# Interface replacements in a nanobody designed against a DUF982 protein

Target, a DUF982 domain-containing protein from Hyphomicrobiales: MRDSWETPVKVMFNGDTRDSASTMDAADCVFSCCPEESGPVYDTAMRCFAEVFDERQSPTKARDAFVELIESSPSIEIVATR

Starting nanobody, numbered sequentially along the chain: QVQLVESGGGLVQAGGSLRLSCVVSGSVSGGYLMGWYRQAPGKQRELVAAIHSRGNTFYVDSVKGRFTISKDNAKKTVYLQMNSLKPEDTADYFCNLYLRGRGPEIVWGQGTQVTVSS

Folding the sequences together gives this model.
């Protein structure tokens, strides 16, 4: 299985910039930046990541779920200019 | 070469408890995420709980408040404490380890059967 995104998602949290280029990168980001996050968008993203790890879902779907989660989070920004 | 060895499965009455263990053998470098999954007969394997190397955890709704995932870094072991077990928890339980870097991205254990009788 190849867990790699063509276009990484760059995010900013607490002044730090992080690149997520895979489902594993996204999971690391969520666990680091969103430790108290909950709700349906968060649960959906985590389940989608797990399905990718189980080879039942495409990494592209995990990327979409990650972007949706970040866009719904007040603490994290997608970096458009970096 | 990394391997995962699960133990702790068995037959237990409803309302009972079991503690599953997943021991990591071999060398692990870089970041990792470990999870417990289960597969009931005729169903797809599903996530139960996950733990990040930083200690953060995730649980699916059906096990929140009943199951606890934890780790012991000194023993290279991840645990799943299962309390208040129900017949619907009957499944093969698998641990996995998602590794960054070279080699296989995901390592799975062989699984351990949990059977909850009423």
């Amino acid at each position: 299985m190849r867990d790699s995104w063509e276009t990484p998602v760059k995010v900013m949290f607490n002044g730090d910039t992080r690149d997520s280029a895979s489902t594993m990168d996204a999971a690391d980001c969520v666990f680091s930046c969103c430790p108290e996050e909950s709700g349906p968008v968060y649960d959906t993203a985590m389940r989608c990541f797990a399905e990718v790890f189980d080879e039942r879902q495409s990494p592209t779907k995990a990327r979409d779920a990650f972007v949706e989660l970040i866009e719904s989070s007040p603490s994290i920004e997608i970096v458009a200019t970096r | 070469q990394v391997q995962l060895v699960e133990s702790g499965g068995g037959l237990v009455q409803a309302g009972g408890s079991l503690r599953l263990s997943c021991v990591v053998s071999g060398s692990v470098s870089g970041g990792y995420l470990m999870g417990w999954y289960r597969q009931a007969p005729g169903k797809q394997r599903e996530l139960v709980a996950a733990i990040h190397s930083r200690g953060n955890t995730f649980y699916v709704d059906s096990v929140k408040g009943r199951f606890t995932i934890s780790k012991d870094n000194a023993k290279k072991t991840v645990y799943l404490q299962m309390n208040s077990l129900k017949p619907e928890d009957t499944a093969d339980y698998f641990c996995n380890l998602y590794l960054r870097g070279r080699g296989p991205e995901i390592v799975w254990g062989q699984g351990t059967q949990v059977t909850v009788s009423s």

All structures, and all judgments of whether binding rose, fell or held, were computed rather than measured.

## 1. Y32F/T57Y/F58V/N96K

Binder Phe58 lay against target Phe31, Tyr42 and Met46, while the other replaced residues only grazed the target. The candidate was predicted to bind far more weakly than the starting design, which remained the incumbent. No reliable complex emerged. Valine may have been too small for that hydrophobic patch, although its effect was not isolated.

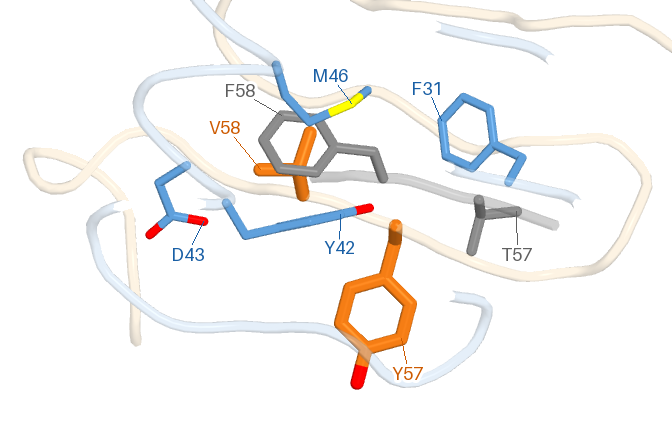
F58V/T57Y near target Phe31, Tyr42, Asp43 and Met46, with old side chains gray, new ones orange and target residues blue. Only one of the repeated predictions is pictured each time, with dashes for its possible hydrogen bonds; the text follows the consensus of the predictions, so the two can differ.

## 2. F58Y

Binder Phe58, covering that patch from CDR2, gained a hydroxyl. Predicted binding improved, and the candidate became the incumbent. Tyr58 kept the ring contacts and hydrogen-bonded to target Asp43, which plausibly helped in this setting.

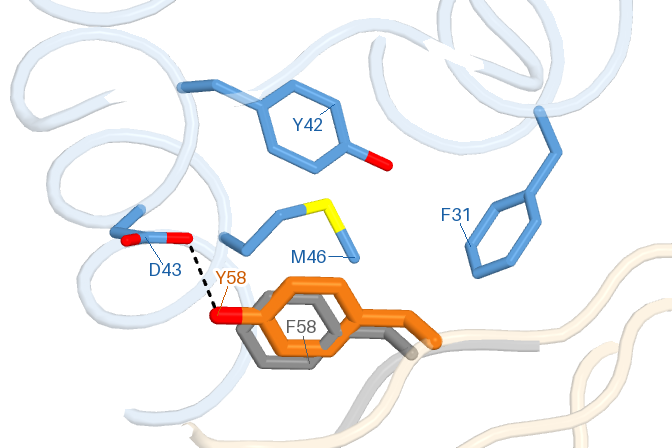
F58Y beside target Phe31, Tyr42, Asp43 and Met46.

## 3. Y32H/L33Q/A50S/N56Q

Binder Leu33 contacted target Met24, Phe31 and Phe53, and binder Asn56 met target Phe31. The other two positions made glancing contact. The replacements greatly loosened the modelled grip and were discarded. The binder could not be placed confidently. Polar glutamine may have suited Leu33's hydrophobic surroundings poorly, but any of the changes could have contributed.

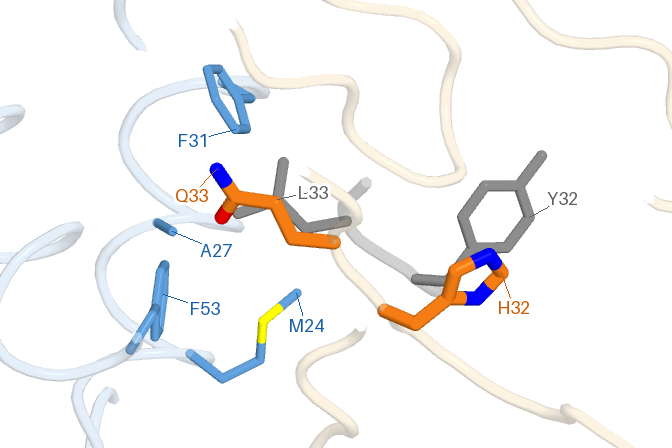
L33Q/Y32H near target Met24, Ala27, Phe31 and Phe53.

## 4. R54S

Binder Arg54, in CDR2, sat close to the likewise positive target Arg18. Predicted binding improved, and serine was carried forward. Ser54 only brushed target Phe31, suggesting that relief of repulsion was the benefit. Binder Asn56 also traded packing against target Phe31 for a hydrogen bond to its backbone and contact with Pro35, while binder Tyr98 lost its hydrogen bond to target Asp3.

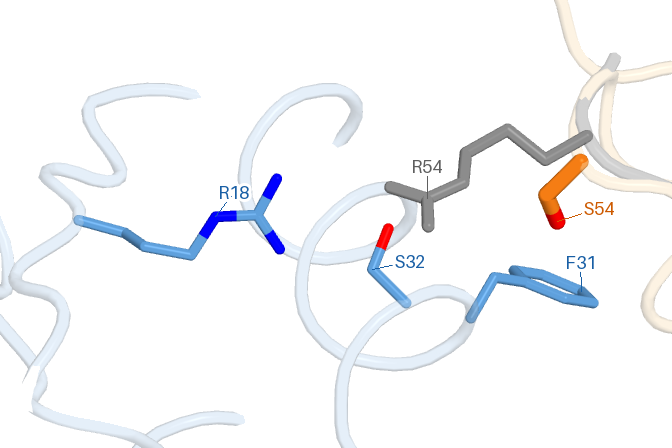
R54S near target Arg18, Phe31 and Ser32.

## 5. H52Y/R100S

Binder His52 hydrogen-bonded to target Asp28 and rested on Phe31, while binder Arg100 formed salt bridges with target Asp25 and Asp28. The candidate was computed to be much weaker than the incumbent and was dropped. No dependable structure resulted. Tyrosine may have crowded the histidine's site, but the two effects could not be separated.

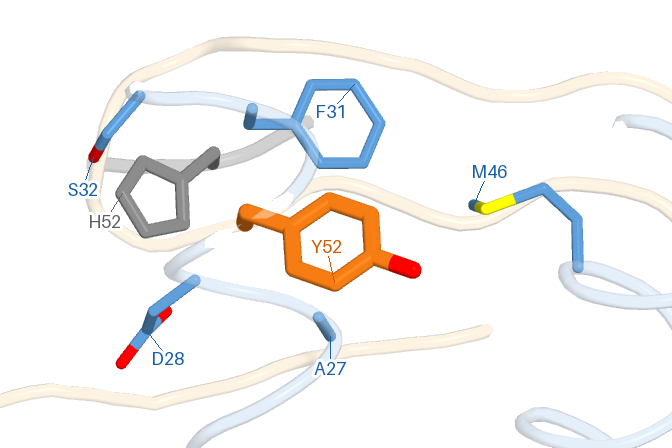
H52Y near target Ala27, Asp28 and Phe31.

## 6. L33I/Y98L

Binder Leu33 (CDR1) and Tyr98 (CDR3) both contacted target Met24 and Phe53, and the former also reached Phe31. The prediction was for improved binding, and both replacements were kept. Ile33 met target Met24, Ala27 and Phe31, Leu98 retained the tyrosine's partners, and binder Arg100 gained packing against target Met24 and Asp28. Together, the aliphatic side chains may have fitted this hydrophobic surface more closely.

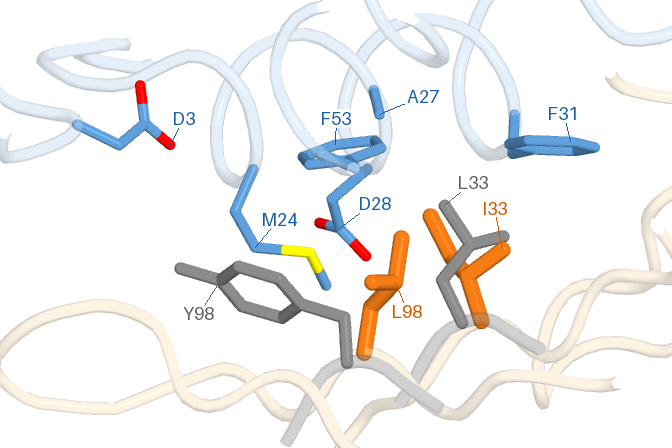
L33I/Y98L with target Met24, Ala27, Phe31 and Phe53.

## 7. G31I/R100K/G103L/P104L

Binder Gly31 (CDR1) and Gly103 (CDR3) lacked stable contacts, and Pro104 grazed target Asp3. Binder Arg100 touched target Met24 and paired with Asp25 and Asp28, but lay near Arg18. The modelled grip tightened, making this candidate the incumbent.

Binder Ile31 now met target Asp28, and binder Leu104 covered target Asp3, Met24 and Phe53. Lysine kept the salt bridges without the nearby like charge, while binder Leu103 remained unengaged. Added packing and reduced repulsion were both plausible contributors.

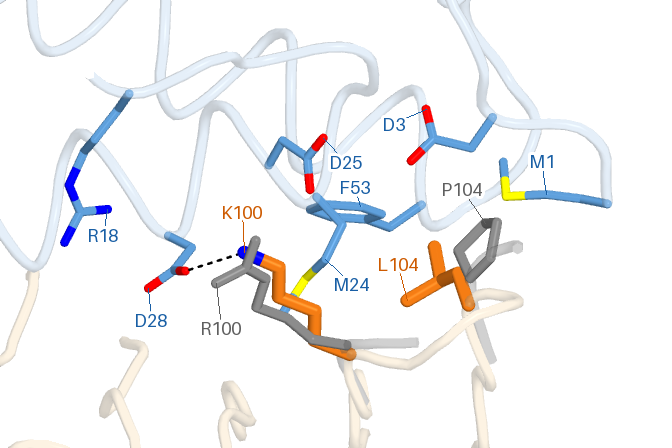
R100K/P104L with target Asp3, Arg18, Met24, Asp25, Asp28 and Phe53.

## 8. L98V

Binder Leu98 rested on target Met24 and Phe53. Predicted binding persisted essentially unchanged, and the incumbent stayed. Valine reached the same partners, suggesting some tolerance of side-chain size here.

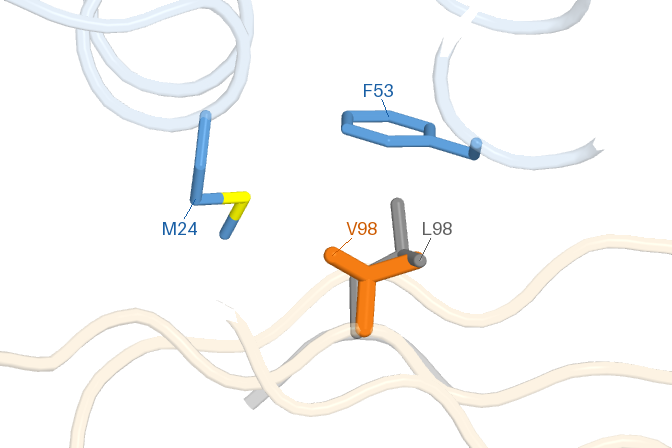
L98V beside target Met24 and Phe53.

## 9. I106L

Binder Ile106, in CDR3, contacted target Met1 and Phe53. The leucine candidate was predicted to be by far the weaker binder and was rejected. No trustworthy complex was available to explain this, but sensitivity to an isomer suggested that side-chain shape mattered.

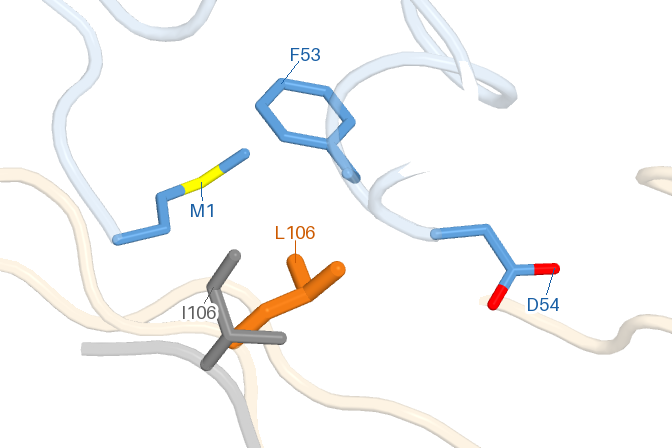
I106L laid onto the incumbent's pose, with target Met1, Phe53 and Asp54.

## 10. Y58F

Binder Tyr58 covered target Phe31, Tyr42 and Met46 and hydrogen-bonded to Asp43. Computed binding was about the same after this reversion, so tyrosine stayed. Phenylalanine packed against all these partners, and binder Val60 gained contact with target Arg47. The hydroxyl therefore appeared dispensable in this background.

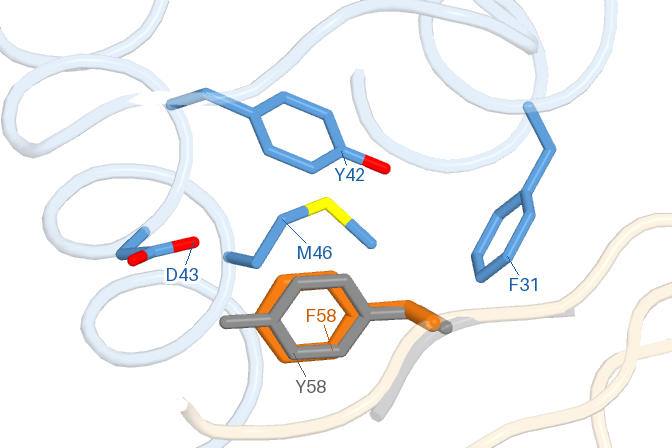
Y58F beside target Phe31, Tyr42, Asp43 and Met46.

## 11. Y32N/N56E/Y58S/I106T

In the binder, Tyr32 skimmed target Met24, Asn56 bonded to the target Phe31 backbone, Tyr58 covered the patch around target Tyr42, and Ile106 met target Met1 and Phe53. The predicted grip loosened sharply, and the incumbent stood. No binding mode was credible. Shrinking two packing side chains to polar ones was a possible cause.

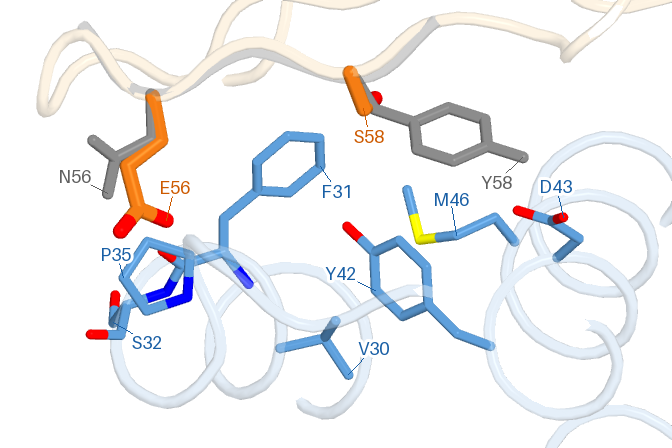
Y58S/N56E laid onto the incumbent's pose, with target Phe31, Pro35, Tyr42, Asp43 and Met46.

## 12. A50S

Binder Ala50, in CDR2, made only marginal contact with target Phe31. Predicted binding deteriorated greatly, and alanine was retained. The binder adopted a different pose, in which Ser50 had no persistent target contact. The contacts did not explain so large a loss, although a hydroxyl may be unwelcome beside this hydrophobic surface.

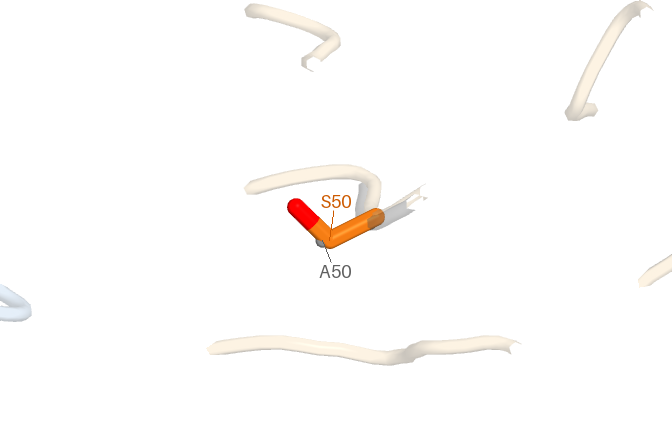
A50S with the old binder laid onto the new pose and no target residue close enough to draw.

## 13. I31R/N56F

Binder Ile31 lay against target Asp28, while binder Asn56 bonded to the target Phe31 backbone and touched Pro35. The candidate was modelled as a far weaker binder and was set aside. Its placement was uncertain. Phenylalanine cannot replace asparagine's side-chain hydrogen bonding, and arginine might have been repelled by target Arg18, but neither cause was established.

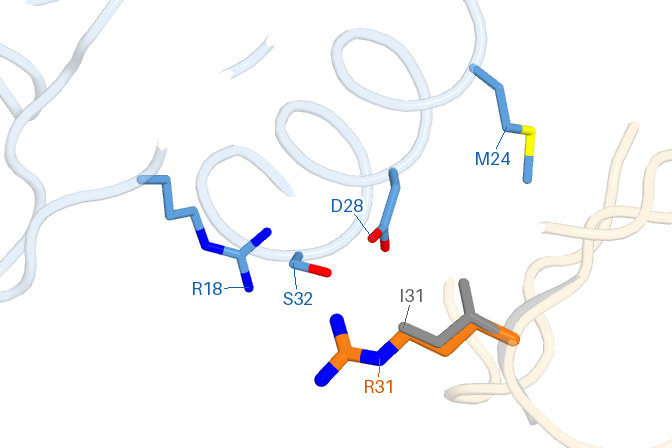
I31R laid onto the incumbent's pose, with target Arg18, Met24, Asp28 and Ser32.

## 14. M34V/E105L

Neither binder Met34 (CDR1) nor Glu105 (CDR3) consistently touched the target. The prediction was for little change in binding, and the incumbent remained. The new residues were equally unengaged, which probably explained the tolerance.

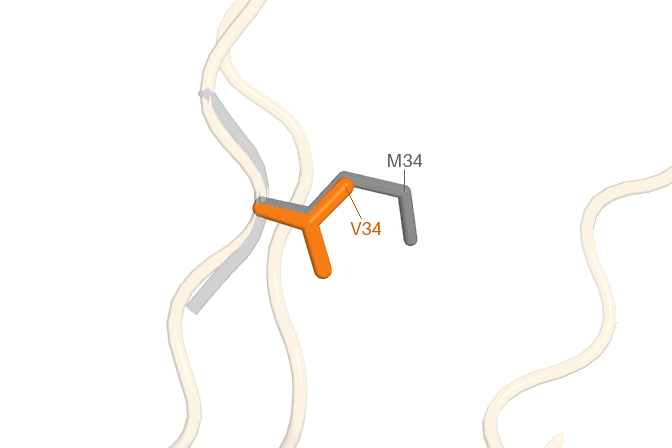
M34V, with no target residue close enough to draw.

## 15. I31T/M34V/S53Y/K100S

Binder Ile31 met target Asp28, and binder Lys100 touched target Met24 and paired with Asp25 and Asp28. The other two positions had no lasting contacts. The modelled grip stayed roughly as it was, and nothing was carried forward.

Threonine and serine kept the packing, and the new tyrosine brushed target Asp28. The salt bridges vanished, while binder Leu104 gained a backbone-to-backbone hydrogen bond with target Met1. The charge pairs thus either contributed little or were compensated for.

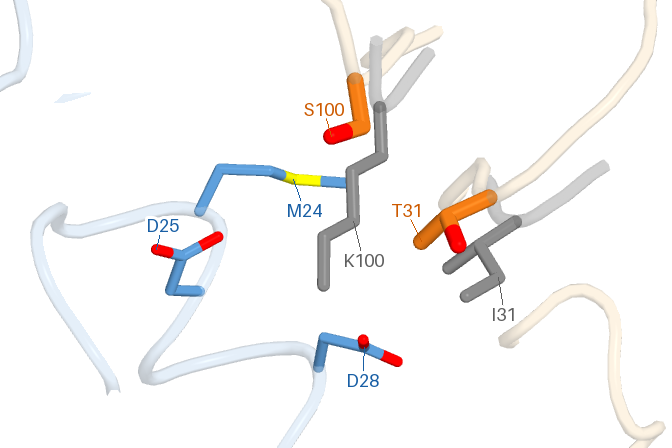
K100S/I31T with target Met24, Asp25 and Asp28.

## 16. H52N/I106G

Binder His52 engaged target Asp28 and Phe31, and binder Ile106 lay on target Met1 and Phe53. Relative to the incumbent, predicted binding deteriorated severely, and the candidate was dropped. Asparagine preserved the histidine's contacts, whereas glycine lost the isoleucine's, making I106G the likelier, though unproven, cause. Binder Asn56 and Tyr58 also lost their hydrogen bonds.

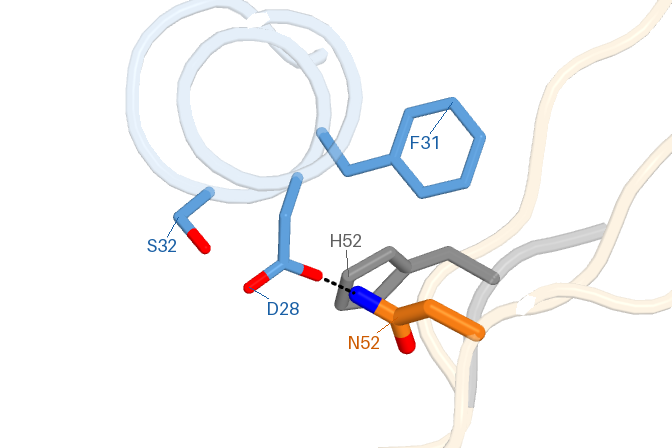
H52N beside target Asp28, Phe31 and Ser32.

## 17. I31L/Y58K/L98Y/K100R

Binder Tyr58 covered the patch around target Tyr42, while the other three positions collectively engaged target Met24, Asp25, Asp28 and Phe53. The candidate was predicted to be much the weaker binder and was not kept.

Binder Lys58 still reached the patch but hydrogen-bonded to the target Cys34 backbone instead of Asp43. Binder Arg100 paired only with target Asp25, and binder Leu104 lost target Phe53. Exchanging a ring for a charged chain on a hydrophobic surface may have been costly, although no replacement could be singled out.

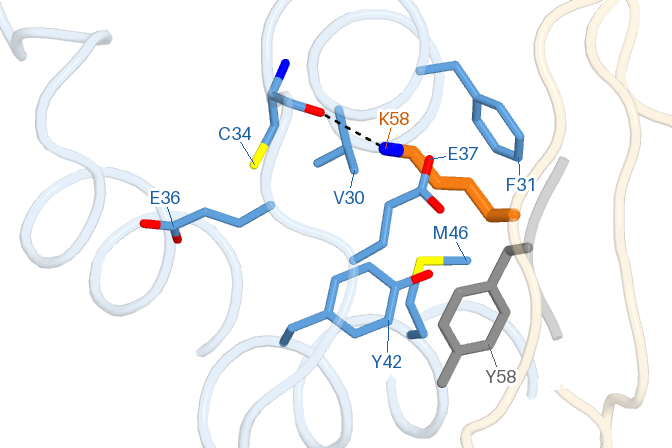
Y58K with target Val30, Phe31, Cys34, Tyr42 and Met46.

## Final design and target preferences

Candidate 7 was the best overall and was predicted to bind far better than the starting nanobody. It carried G31I/L33I/R54S/F58Y/Y98L/R100K/G103L/P104L, and its interface was modelled with confidence.

Final sequence: QVQLVESGGGLVQAGGSLRLSCVVSGSVSGIYIMGWYRQAPGKQRELVAAIHSSGNTYYVDSVKGRFTISKDNAKKTVYLQMNSLKPEDTADYFCNLLLKGRLLEIVWGQGTQVTVSS

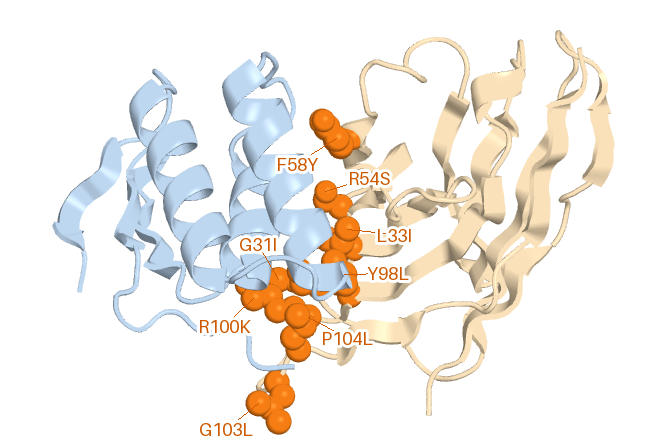
The final complex, with the target pale blue, the binder pale orange and side chains that differ from the start shown as orange spheres.

The predictions favored aliphatic coverage of the target's Met24, Phe31 and Phe53 surface, shared among binder Ile33, leucine or valine at 98, Leu104 and Ile106. They also favored an aromatic ring at binder position 58, over target Phe31, Tyr42 and Met46.

Around this core, binder His52 and Asn56 supplied hydrogen bonds to target Asp28 and the Phe31 backbone. Binder Lys100 complemented target Asp25 and Asp28, although serine was tolerated alongside other replacements. The binder's framework, including Gln44, Arg45 and Trp108, engaged target Asp54 and Arg56 but was never varied.

The predictions disfavored arginine at binder position 54, near target Arg18, and strongly disfavored even the conservative A50S and I106L. Less certainly, because the evidence came from combined replacements, they argued against a polar residue at 33, a larger aromatic residue at 52 or 56, and loss of the ring at 58.